Nanobody replacements against a Verrucomicrobiae sulfurtransferase

Target, a sulfurtransferase from Verrucomicrobiae (possibly one domain of it): MKKIIALIAVIFAVNVQAGEYPDISIADLEKAIKSGKVAIIDVNGKNSYTKRGHIPGAVSFSNKDALAKQLSKVGKDTLVVAYCGSSRCSAYKRGASAAEALGYKNVKHLSAGIAGWIKAGKKVAKK

Starting nanobody, numbered sequentially along the chain: QVQLVESGGGLVQPGRSLRLSCAASGYIDDIALMAWYRQAPGKQRELVASIVFDFFTKYADSVKGRFTISRDNGKNTVYLQMNSLKPEDTAVYYCNVDKKDYWGQGTQVTVSS

Every structure and outcome here comes from prediction, and no affinity was measured.

1. K99L was computed to be unfavorable relative to the starting nanobody. It exchanged a positive charge in CDR3 for a hydrophobic side chain. Neither version had a reliable placement on the target, so no contact could explain the difference, and the starting sequence remained the parent.

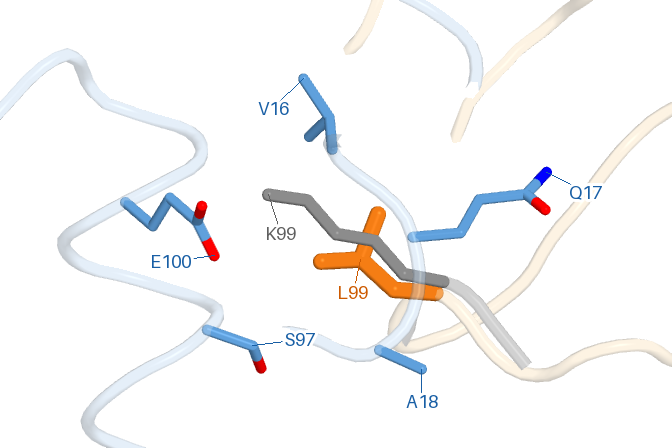
K99L near target Val16, Gln17, Ala18, Ser97 and Glu100, with the old side chain in gray, the new one in orange and target residues in blue. Here and below, any dashes link polar atoms that lie close in one sampled model; the text counts only contacts that most of the models share.

2. F53E+K99L was also computed to be unfavorable. This variant repeated the CDR3 leucine and put an acid in place of an aromatic ring in CDR2. The binding mode stayed uncertain, and with Leu99 present the result said little about Glu53 alone.

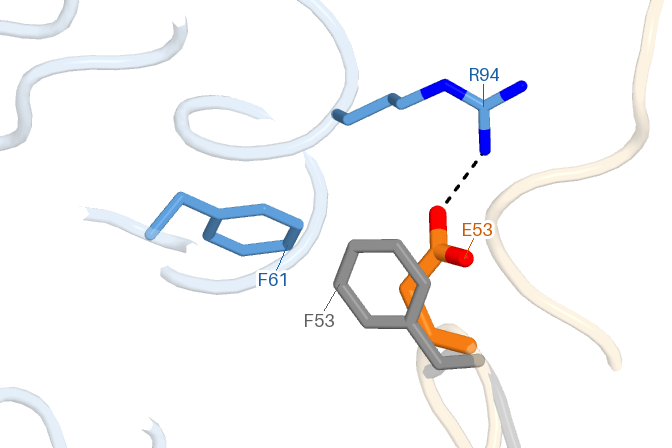
F53E with target Phe61 and Arg94, the old binder overlaid on the new pose.

3. For D30S+A32G, the computed effect was unfavorable. Both replacements trimmed CDR1, removing a carboxylate at 30 and a methyl group at 32. Glycine can also loosen a loop, but without a trustworthy complex the cause was unclear.

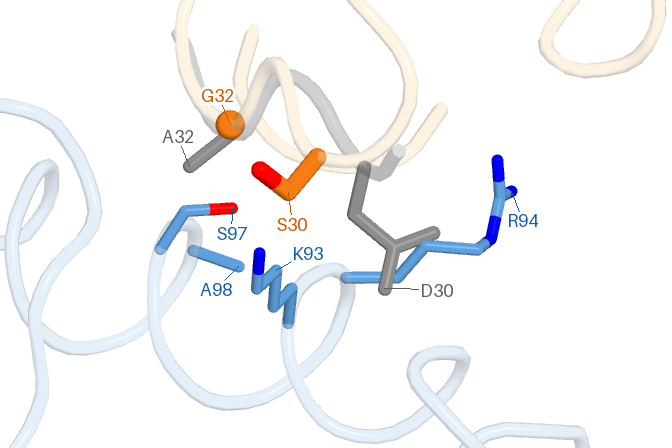
D30S+A32G with target Lys93, Arg94, Ser97 and Ala98, the old binder overlaid on the new pose.

4. A32M+V52M was computed to be unfavorable as well. Long, flexible methionines replaced two compact residues in CDR1 and CDR2. The added hydrophobic surface did not produce a well-defined complex, and the parent was kept.

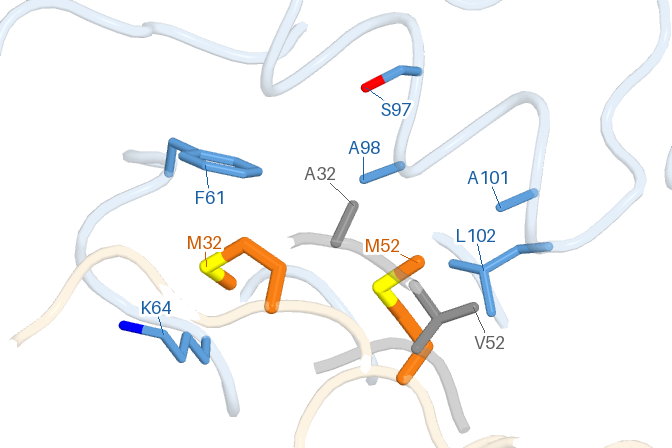
A32M+V52M with target Phe61, Lys64, Ser97, Ala98, Ala101 and Leu102.

5. F55K was computed to be about neutral and was not carried forward. Trading a CDR2 ring for a charged chain is a big chemical change, but neither version docked convincingly, so this was weak evidence of tolerance at position 55.

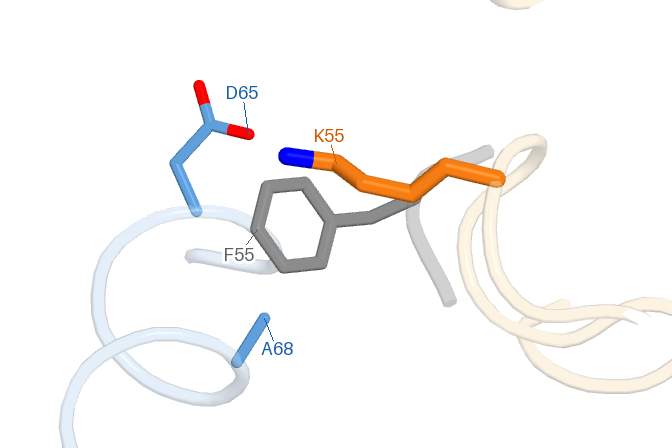
F55K with target Asp65 and Ala68.

6. D30I+F56W was computed to be favorable and became the parent. A credible pose appeared for the first time. In CDR2, Trp56 lay against the target's loop residue Phe61 and its helical residues Lys64, Leu67, Ala68 and Leu102, while Ile30 in CDR1 only grazed target Lys93, Arg94 and Ser97. The broad indole plausibly covered this largely hydrophobic patch better than phenylalanine could. The replacements arrived together, however, so neither could take the credit alone.

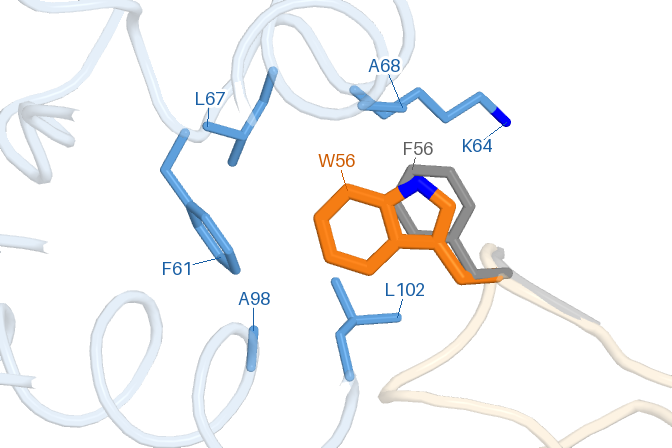
F56W with target Phe61, Lys64, Leu67, Ala68, Ala98 and Leu102, the old binder overlaid on the new pose.

7. I28T+D98N was computed to be favorable too, and both replacements were carried forward. Neither the binder's position 28 in CDR1 nor its position 98 in CDR3 touched the target consistently, before or after, and Trp56 lost its contact with target Phe61. The contacts therefore did not explain the gain. An indirect effect on loop shape or overall charge was possible.

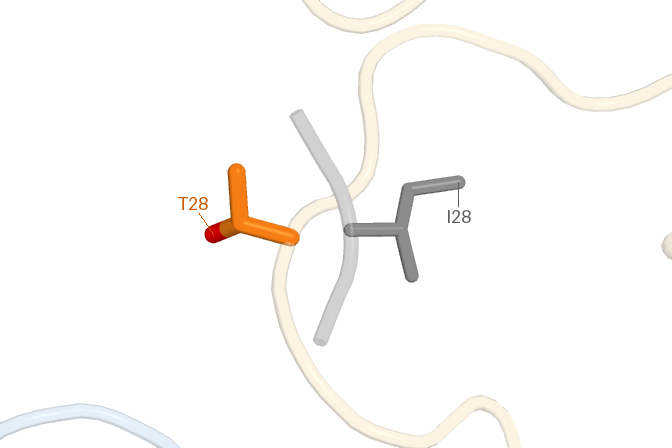
I28T, with no target residue near enough to be drawn.

8. The computed outcome of F53W was unfavorable. The parent's Phe53 rested on target Phe61, Arg94 and Ala98, and tryptophan reached those same residues and no others. Meanwhile, Trp56 lost contact with target Lys64. The larger ring may have disturbed the fit of CDR2 without adding anything useful, and Phe53 stayed.

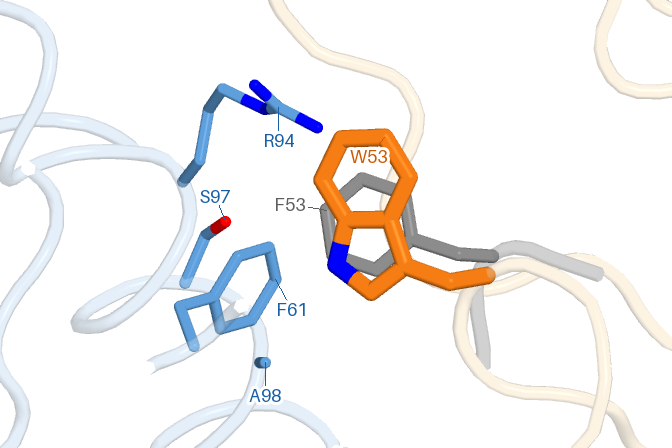
F53W with target Phe61, Arg94, Ser97 and Ala98.

9. F53E, this time alone, was computed to be strongly favorable and gave the new parent. Glu53 still packed against target Phe61 and Arg94, exchanged Ala98 for Lys64, and formed a salt bridge with Arg94. The pose shifted, and the binder's Phe55 picked up target Asp65. With an arginine and a lysine nearby, the site apparently suited a negative charge better than either aromatic ring. The same replacement had been part of an unfavorable pair in variant 2, but that design carried Leu99 and lacked the changes from variants 6 and 7, so the benefit probably depended on the surrounding sequence.

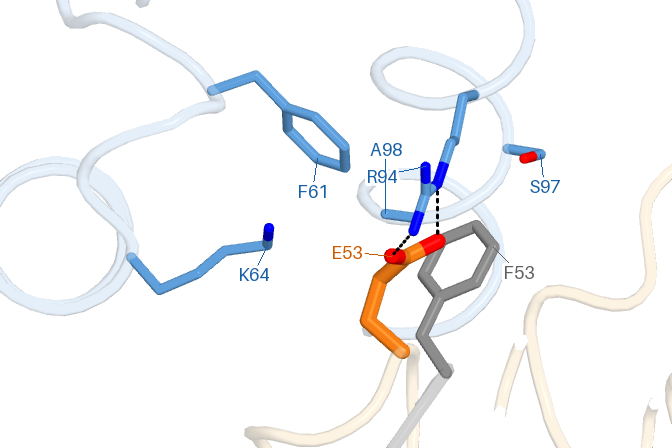
F53E with target Phe61, Lys64, Arg94, Ser97 and Ala98.

10. L33S+W56L was computed to be strongly unfavorable. In the parent, Leu33 in CDR1 just brushed target Ala101, whereas Trp56 spanned target Lys64, Leu67, Ala68 and Leu102. With both made smaller, the nanobody no longer had a reliable pose. Losing the indole was the likelier cause, although Ser33 could also have altered the support for the loops.

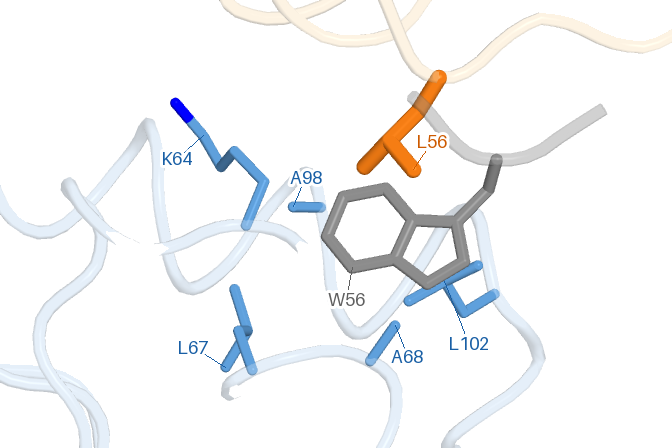
W56L with target Lys64, Leu67, Ala68, Ala98 and Leu102.

11. For V52L+W56V, the computed effect was again strongly unfavorable. The parent's Val52 fitted against Ala98, Ala101 and Leu102 on a target helix, sharing Leu102 with Trp56. The variant lengthened one side chain and greatly shortened the other, and its placement became uncertain. An extra carbon at 52 did not compensate for the missing ring and may have added crowding of its own.

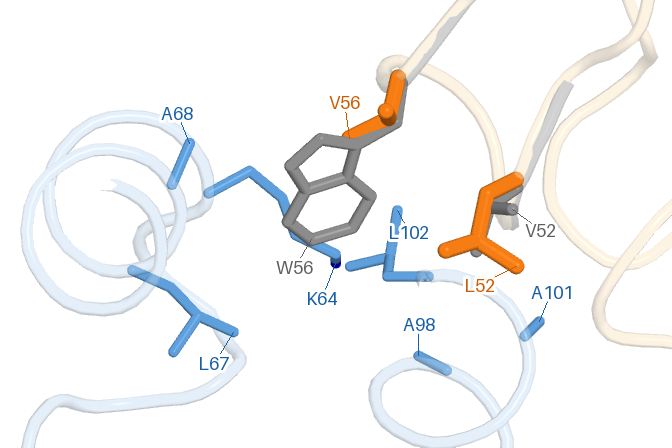
V52L+W56V overlaid on the parent's pose, with target Lys64, Leu67, Ala68, Ala98, Ala101 and Leu102.

12. W56E was computed to be strongly unfavorable. Glu56 kept only target Leu102, giving up Lys64, Leu67 and Ala68. The binder's Glu53 also lost target Lys64, and its Phe55 lost target Asp65. A new salt bridge from binder Asp54 to target Lys64 did not make up the difference. This single replacement showed the importance of Trp56 most directly, and suggested that a carboxylate was a poor match for a patch rich in leucine and alanine.

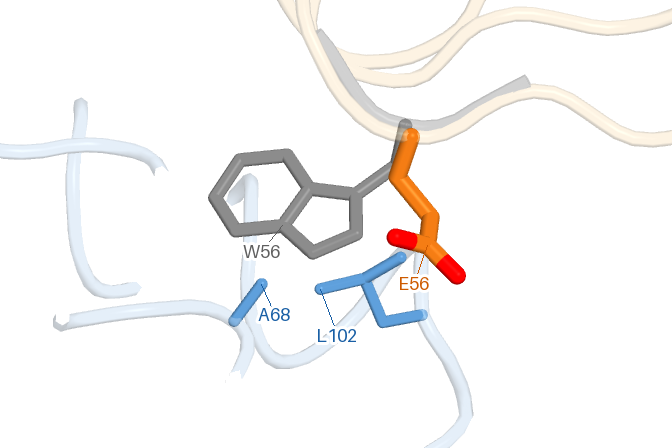
W56E with target Ala68 and Leu102, the old binder overlaid on the new pose.

13. I30W+A32K, a pair in CDR1, was computed to be strongly unfavorable. The parent's Ile30 packed along target Lys93 and Arg94, and its Ala32 sat against target Ser97. The variant had no dependable pose. Both new side chains were bulkier, and Lys32 brought positive charge toward an already basic helix, so crowding or repulsion could have been responsible.

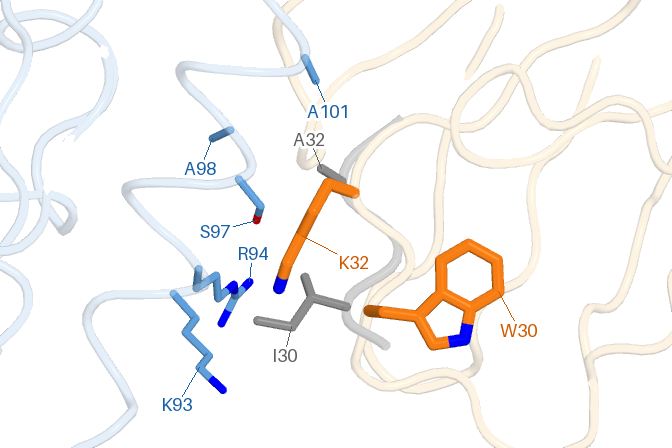
I30W+A32K overlaid on the parent's pose, with target Lys93, Arg94, Ser97, Ala98 and Ala101.

14. A32H+W56M likewise had a strongly unfavorable computed outcome. Histidine put a ring where the binder's alanine had met target Ser97, and methionine offered a narrow, flexible chain to the patch that Trp56 had covered. The complex could no longer be placed with confidence. Either replacement might have done the damage, though the result agreed with the other losses of Trp56.

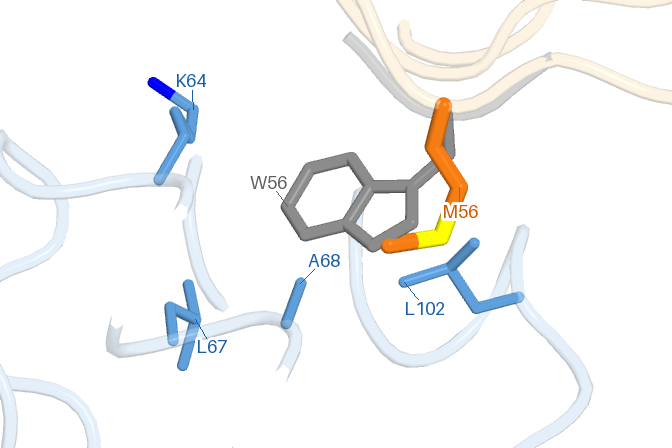
W56M overlaid on the parent's pose, with target Lys64, Leu67, Ala68 and Leu102.

15. A32M+F55Y was computed to be strongly unfavorable. Met32 extended beyond target Ser97 to Arg94 and Ala98, while Tyr55 kept the contacts with target Lys64 and Asp65 and added a hydrogen bond to Asp65. These richer contacts did not explain the loss. One possibility was that methionine needed more room than the helix allowed, since every variant that enlarged position 32 fared poorly, but each of those also carried a second replacement.

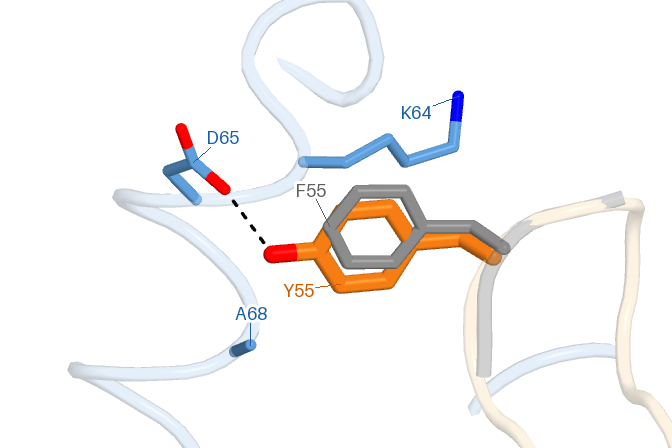
F55Y with target Lys64, Asp65 and Ala68, the old binder overlaid on the new pose.

16. F55L was computed to be strongly unfavorable. The parent's Phe55 lay across target Lys64 and Asp65, whereas leucine reached only Lys64. The flat ring probably covered this end of the helix more fully. The neutral F55K result had come from a design without a settled pose, where such packing may not yet have mattered.

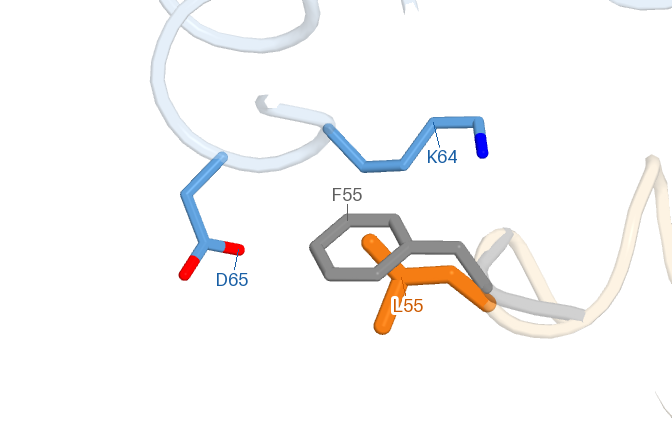
F55L with target Lys64 and Asp65, the old binder overlaid on the new pose.

The best design overall was variant 9, carrying I28T+D30I+F53E+F56W+D98N. It was computed to be far more favorable than the start and had a confidently predicted interface.

Final sequence: QVQLVESGGGLVQPGRSLRLSCAASGYTDIIALMAWYRQAPGKQRELVASIVEDFWTKYADSVKGRFTISRDNGKNTVYLQMNSLKPEDTAVYYCNVNKKDYWGQGTQVTVSS

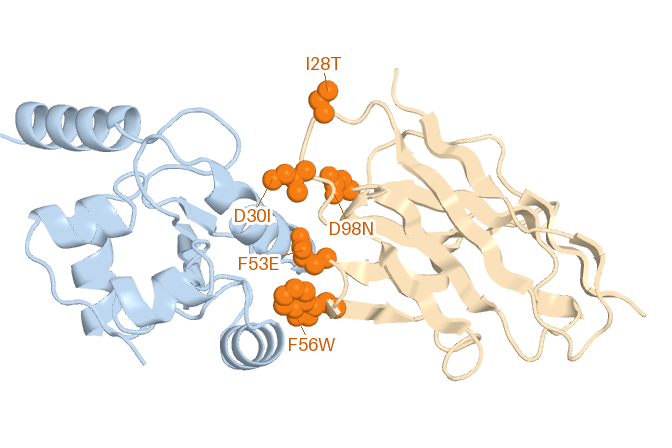
The whole final complex, with the target in pale blue, the binder in pale orange and side chains that differ from the start as orange spheres.

For this target, the predictions favored an interface carried mainly by CDR2. The clearest preferences were tryptophan at binder position 56 over target Lys64, Leu67, Ala68 and Leu102, glutamate at 53 paired with target Arg94, and phenylalanine at 55 across target Lys64 and Asp65. Support came from a compact valine at 52 against target Ala98, Ala101 and Leu102, an aliphatic isoleucine at 30 along target Lys93 and Arg94, and a small alanine at 32 beside target Ser97. Those preferences were less certain, because the positions were only ever changed in pairs.

The predictions argued against smaller or acidic residues at 56, aromatic bulk at 53, leucine at 55 and, more tentatively, larger side chains at 30, 32 and 52. They favored keeping the broad hydrophobic packing and the Arg94 salt bridge together, and a new polar contact elsewhere did not by itself make a better design.